Engineer: A phenylalanine sits on a strand of our target, a GNAT family N-acetyltransferase from Maribacter, beside a helix bearing leucines and histidines. We have a 93-residue minibinder for that surface.

Target: MWPDFPMDFVKLKNDSDGKHFGIFTNEKIVSCISVFIAGDSAQFRKLATQPEYQRKGYAALLIKHVIHICFQMQVKRIWCNARIDKTHFYENFGMTKTNEFFTKADLEFVVMERIL

Starting binder: ERYEVSDESFSVVAYKEGNNLYLSINTPSKRERLKVNASDGSLEIIRLEDGDLRLIAKRGDVRIMMIVSKNNPEDLFDFLSFVRLFFKSDILQ

In silico complex, binder last:
Amino acid sequence: MWPDFPMDFVKLKNDSDGKHFGIFTNEKIVSCISVFIAGDSAQFRKLATQPEYQRKGYAALLIKHVIHICFQMQVKRIWCNARIDKTHFYENFGMTKTNEFFTKADLEFVVMERIL
Amino acid sequence: ERYEVSDESFSVVAYKEGNNLYLSINTPSKRERLKVNASDGSLEIIRLEDGDLRLIAKRGDVRIMMIVSKNNPEDLFDFLSFVRLFFKSDILQ
Repeated sequence: MWPDFPMDFVKLKNDSDGKHFGIFTNEKIVSCISVFIAGDSAQFRKLATQPEYQRKGYAALLIKHVIHICFQMQVKRIWCNARIDKTHFYENFGMTKTNEFFTKADLEFVVMERIL
Repeated sequence: ERYEVSDESFSVVAYKEGNNLYLSINTPSKRERLKVNASDGSLEIIRLEDGDLRLIAKRGDVRIMMIVSKNNPEDLFDFLSFVRLFFKSDILQ
């Protein structure tokens, strides 16, 4: 799940359809996000922060950046597959739960979205 | 320190003067400049062997990084926005 090298992180995620952003300390990736924009809709994926660096605002920085990019690109809807136990975090950024729930890899998810 | 990378489709310049970081980006679609007060910061722009750009902003021990494909130079403006947010954030040490 976590890339071990900053350069490998970006090259492994170098998909022409996606944008990938990382935060690093001491040459180690500590938080990352990917965003995929299609038409007027954007999905962010793989928002993750290493456990030792959680609650330091890194994920918030990444989400704020992605939302800003989406505003600049005139994206009308952002969405993500959120773990059920993390929905409150996303609500801080104006995202709301939809009625789309599912289970994947033994974890429960809900689609969350924000209309821009 | 000053970094300057360009080709026929874009130019990007990054440097520090005094306590300010400057980033200037030009592409066919637009040009944009950023000035941030950052006595403890730096910017780096490195052209990789395949021609892609590695863009780094540092503040203390924390770095933000992205790779911009040489085929998608408009993504440089995403880096500019990222730098603006990074240096305005009070959540990083």

How do they fit together?

Analyst: Binder strand 7 pairs with the target strand at G22 and F24, while binder helix 1 covers that phenylalanine, F21, and the neighbouring target helix. Nothing is measured: structures are predicted, and each effect is judged by a computed interface score.

Engineer: The first round mutates the binder with E17→D. What happens?

Analyst: It ranks higher and becomes the running best. Neither side chain on strand 2 holds a contact with the target, and binder I91 loses its packing on target L61, so the contacts don't explain the gain.

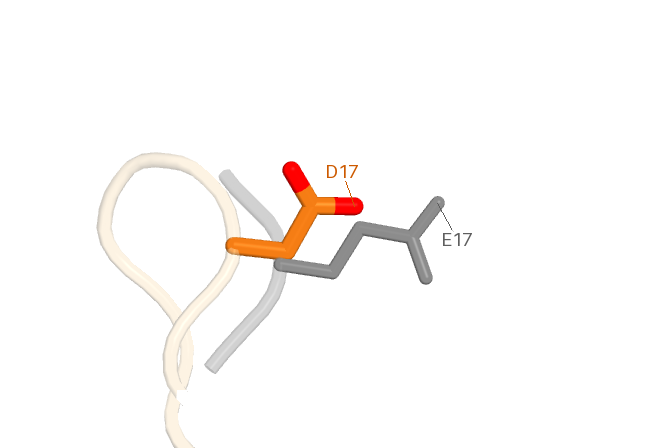
E17→D, with no target residue near enough to draw; close-ups show old side chains in gray, new ones in orange and target residues in blue. The close-ups each come from a single predicted structure, whose polar contacts are dashed; the description keeps to bonds found in a majority of the models.

Engineer: What about D61→S/M65→L/I67→Q/F82→S?

Analyst: It ranks far lower, with no reliable placement on the target. Binder D61 only grazed the target, but M65 lay against target F24, I67 against target K13, and F82 against target F21, L61, L62 and H65. Serine cannot fill a phenyl ring's space, a plausible cause, though the mutations can't be separated.

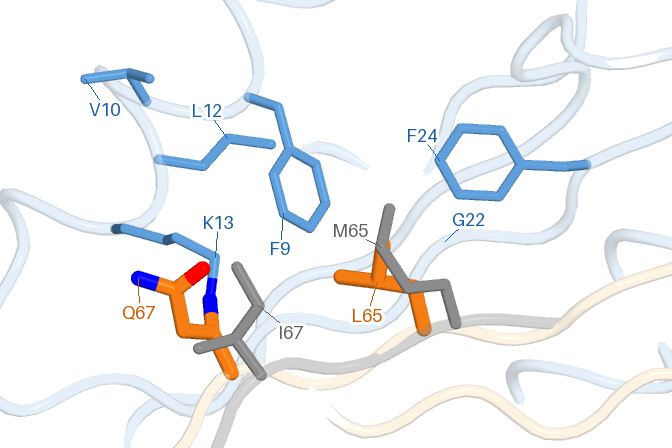
M65→L and I67→Q, with target F9, V10, K13, G22 and F24.

Engineer: And M65→E/F82→L?

Analyst: Predicted binding is greatly reduced, and the pose is uncertain. Glutamate puts a charge where methionine met target F24, and leucine keeps position 82 hydrophobic but loses the flat ring. Either could be responsible.

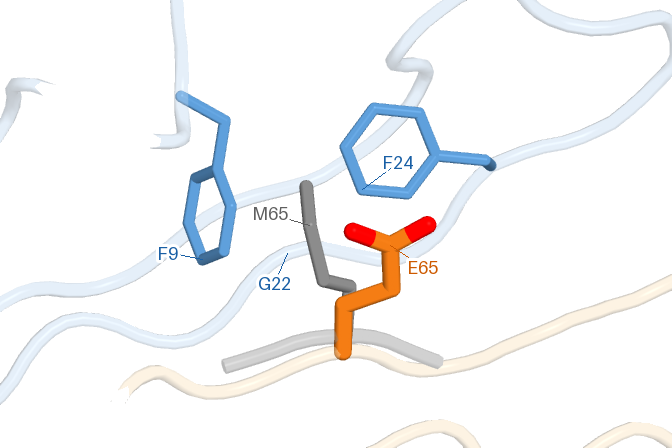
M65→E, with target F9, G22 and F24.

Engineer: How does R63→E/F82→K/S89→D/L92→A fare?

Analyst: It is far inferior by the score, with no dependable pose. Binder R63 formed a salt bridge with target E27, which glutamate would probably repel, and lysine brings charge to the hydrophobic patch under binder F82. The loop residues S89 and L92 made only glancing contact. The individual costs are unknown.

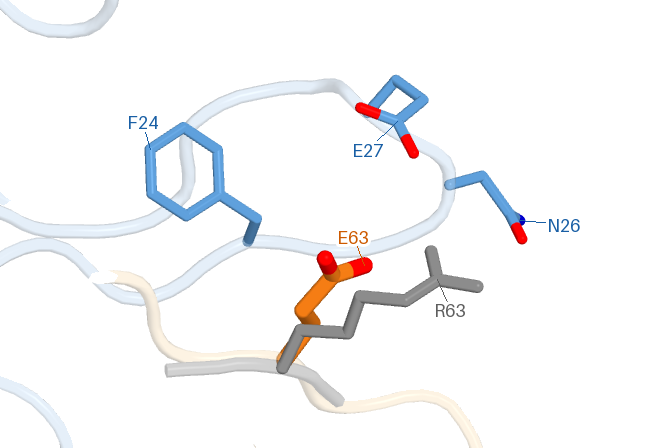
R63→E, with the variant laid onto the earlier design's pose beside target F24, N26 and E27.

Engineer: What does I64→M/M65→A do?

Analyst: It ranks much worse and has no convincing pose. On strand 7, I64 brushed target G22 and I23, while M65 hydrogen-bonded to target G22 backbone to backbone and covered target F24. Alanine offers little cover, and both replacements favor strands less, so the pairing may suffer.

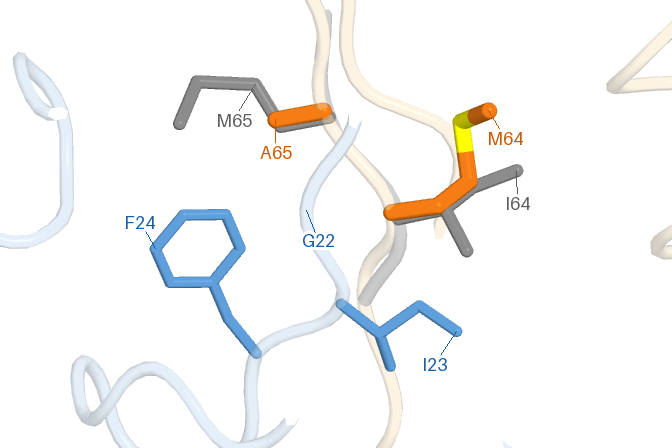
I64→M and M65→A, with target G22, I23 and F24.

Engineer: And S81→A alone?

Analyst: Predicted binding is reduced. This helix 1 serine lightly touched target H65, H68 and Q72, and alanine reaches only the histidines. The hydroxyl, hydrogen-bonded to target Q72 in the starting design, may be useful at this polar edge.

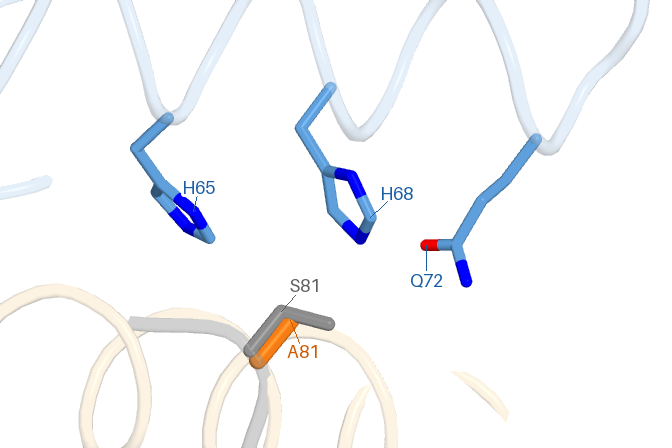
S81→A, with target H65, H68 and Q72.

Engineer: What about V62→L/S81→A?

Analyst: This too ranks lower than the running best. On strand 7, leucine rests against target Y58 as valine did, and alanine again loses touch with target Q72. S81→A could account for the drop, and leucine doesn't rescue it.

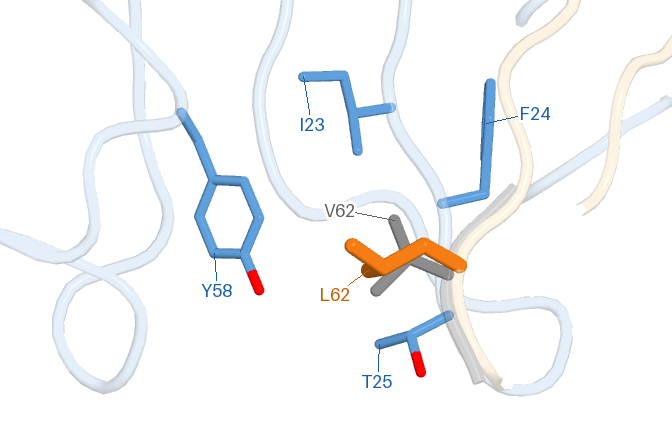
V62→L, with target I23, F24, T25 and Y58.

Engineer: How about L85→Y/F86→Y?

Analyst: The pair ranks far worse, and the binder can't be placed with confidence. In helix 1, L85 nestled against target L61, K64 and H65, while F86 skimmed target L61. Added bulk or hydroxyls may fit poorly between the helices.

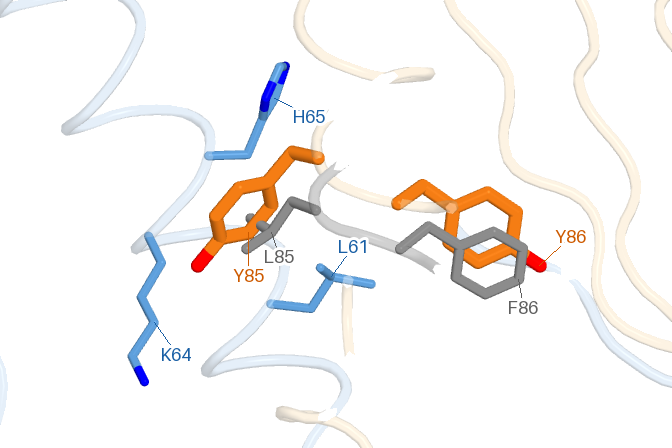
L85→Y and F86→Y, with target L61, K64 and H65.

Engineer: What comes of D52→E/D61→T/M65→Y/I67→M?

Analyst: It is inferior by the score. Binder T61 gains a hydrogen bond involving the backbone at target T25, and Y65 keeps the strand pairing and target F24 while reaching target P6. But E52, on strand 6, loses aspartate's salt bridge to target K13, and M67 shifts from that lysine to target V10. Releasing the lysine may outweigh the gains.

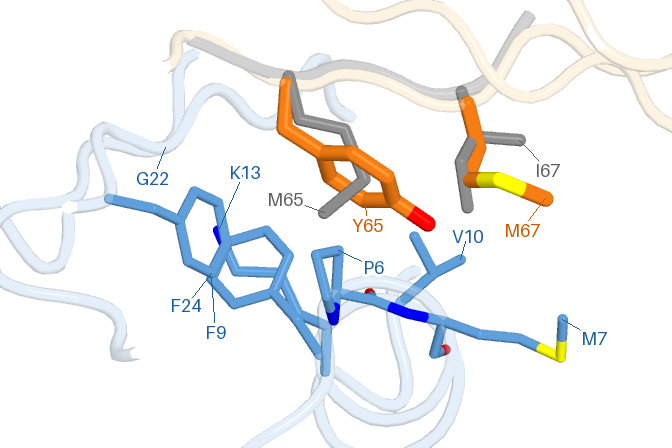
M65→Y and I67→M, with target P6, F9, V10, K13, G22 and F24.

Engineer: And D78→S/S81→A/F82→T/L85→M?

Analyst: Predicted binding is sharply reduced, leaving no trustworthy pose. These residues line the binding face of helix 1. Serine gives up D78's salt bridge to target K19, threonine is much smaller than F82, and methionine alters the fit against target L61, K64 and H65. Blame can't be divided among the four.

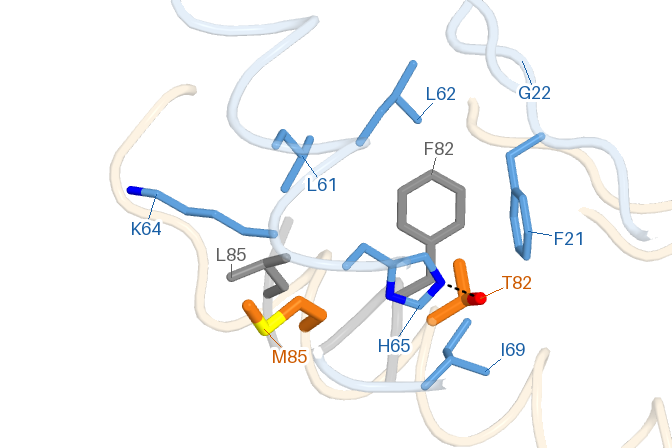
F82→T and L85→M, with target F21, L61, L62, K64 and H65.

Engineer: What about M66→I/I67→M/D75→S/F82→Y?

Analyst: It ranks much lower, again without a settled pose. Binder M66 and F82 both lay against target F21, I67 met target K13, and D75 paired with the charge of target K19. Tyrosine keeps the ring but adds a hydroxyl that may be hard to bury, though the other mutations could matter as much.

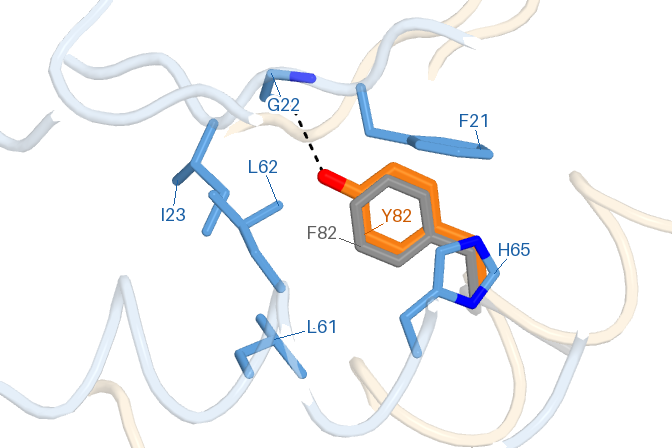
F82→Y, with target F21, G22, I23, L61, L62 and H65.

Engineer: How does D52→Q/R63→M/I67→Q/D78→L do?

Analyst: It ranks worse. Both glutamines lose contact with target K13. Binder M63 keeps its backbone bond to target F24 and leans on that residue, but cannot form a salt bridge with target E27. Binder L78 touches target K19 and I69 without pairing charges. Contacts appear elsewhere, including binder S81's hydrogen bond to target Q72, but apparently don't make up for the lost salt bridges.

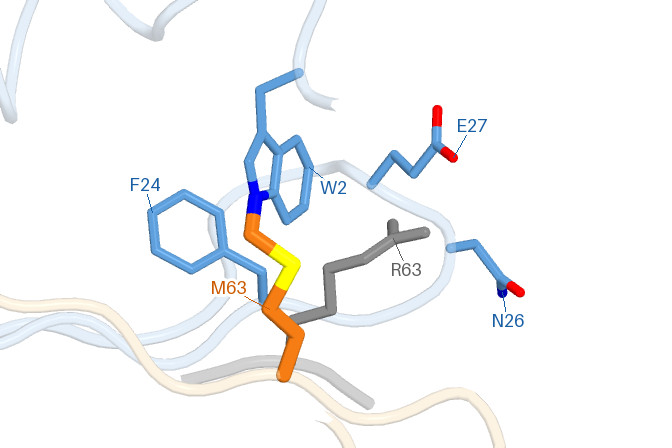
R63→M, with target W2, F24, N26 and E27.

Engineer: And S81→A/F82→L?

Analyst: This is far inferior by the score, and no pose is reliable. S81→A alone cost less and kept its pose, so the extra damage points to F82→L. Leucine probably can't match the ring's fit among target F21, L61, L62 and H65.

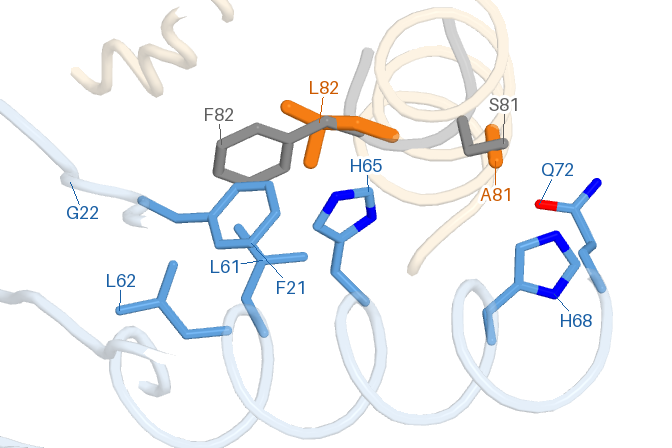
S81→A and F82→L, with target F21, L61, L62, H65, H68 and Q72.

Engineer: What about D61→E/I64→V/M65→E/L92→F?

Analyst: Predicted binding is improved, and all four carry into the running best. Binder V64 now sits against target I23, and E65 keeps the backbone bond to target G22 while lying against target F9 and F24. Binder E61 still only grazes the target, and F92 has no lasting contact. Binder R63 also gains packing on target F24, and binder S89 on target L61. The strand may seat better, though no single mutation can be credited. Glutamate is tolerated at 65 here, which casts further suspicion on F82→L in round three.

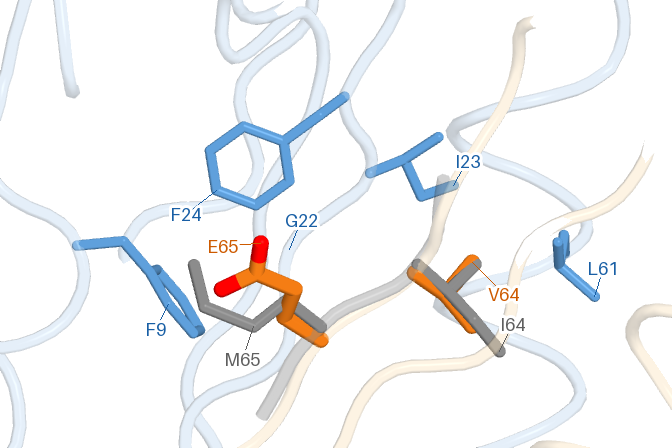
I64→V and M65→E, with target F9, G22, I23, F24 and L61.

Engineer: And V64→L/L85→M?

Analyst: It ranks far lower. Binder L64 only brushes target G22 and I23, losing valine's snug fit, and binder R63 stops packing against target E27. Binder M85 spreads from target H65 to K64 and H68 as well, so broader contact doesn't ensure a better rank. Position 64 may prefer a beta-branched side chain, but neither mutation is isolated.

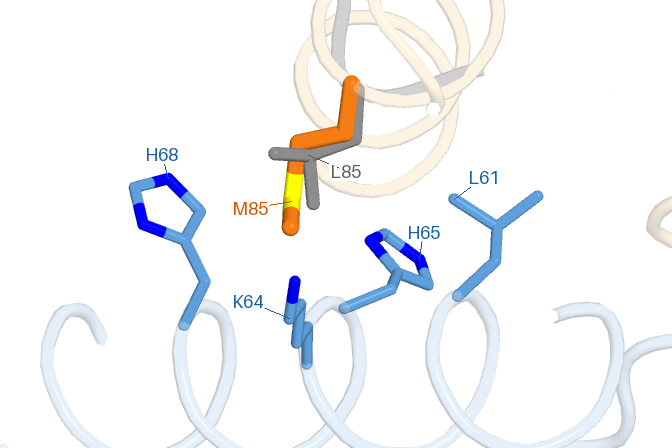
L85→M, with target L61, K64, H65 and H68.

Engineer: What does I56→S/N72→R do?

Analyst: It is superior by the score, and both mutations are kept. Position 56, on strand 6, makes no lasting target contact before or after. In a binder loop, R72 reaches where asparagine did not, hydrogen-bonding to the backbone of target S16 and G18. That likely helps, although binder R63 loses packing on target E27 and serine could contribute indirectly.

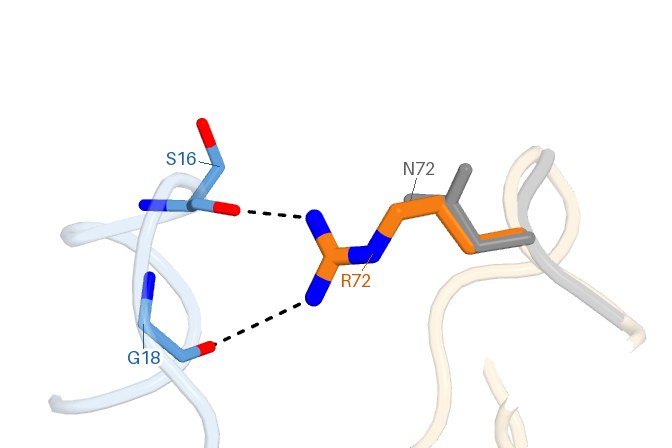
N72→R, with target S16 and G18.

Engineer: Which design is best overall?

Analyst: That one, carrying E17→D/I56→S/D61→E/I64→V/M65→E/N72→R/L92→F. It ranks far better than the start, with a confidently predicted interface.

Final binder: ERYEVSDESFSVVAYKDGNNLYLSINTPSKRERLKVNASDGSLEIIRLEDGDLRLSAKRGEVRVEMIVSKNRPEDLFDFLSFVRLFFKSDIFQ

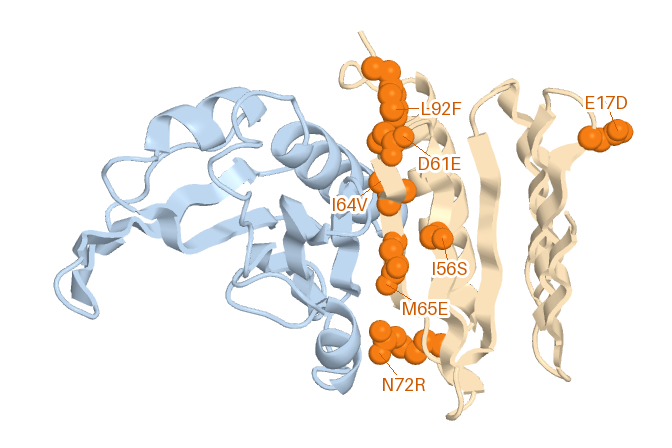
The final complex, with the target pale blue, the binder pale orange and side chains that differ from the start as orange spheres.

Engineer: So what does this target want from a binder?

Analyst: The predictions favor a strand paired with target G22 and F24, beside a hydrophobic core. That means phenylalanine at binder 82 against target F21, L62 and H65, supported by M66 and L85. On the strand, they favor beta-branched valine at 64 and a side chain at 65 long enough to cover target F24.

Around that core, they favor binder D50, D52 and I67 at target K13, binder D75 and D78 at target K19, and binder R63 at target E27. Serine suits 81, and arginine at 72 reaches the target loop's backbone.

They disfavor removing the hydroxyl at 81, trading salt bridges for neutral contacts, or replacing F82 or L85, although most of that evidence comes from combined mutations. Every variant that replaced F82 lost its predicted pose.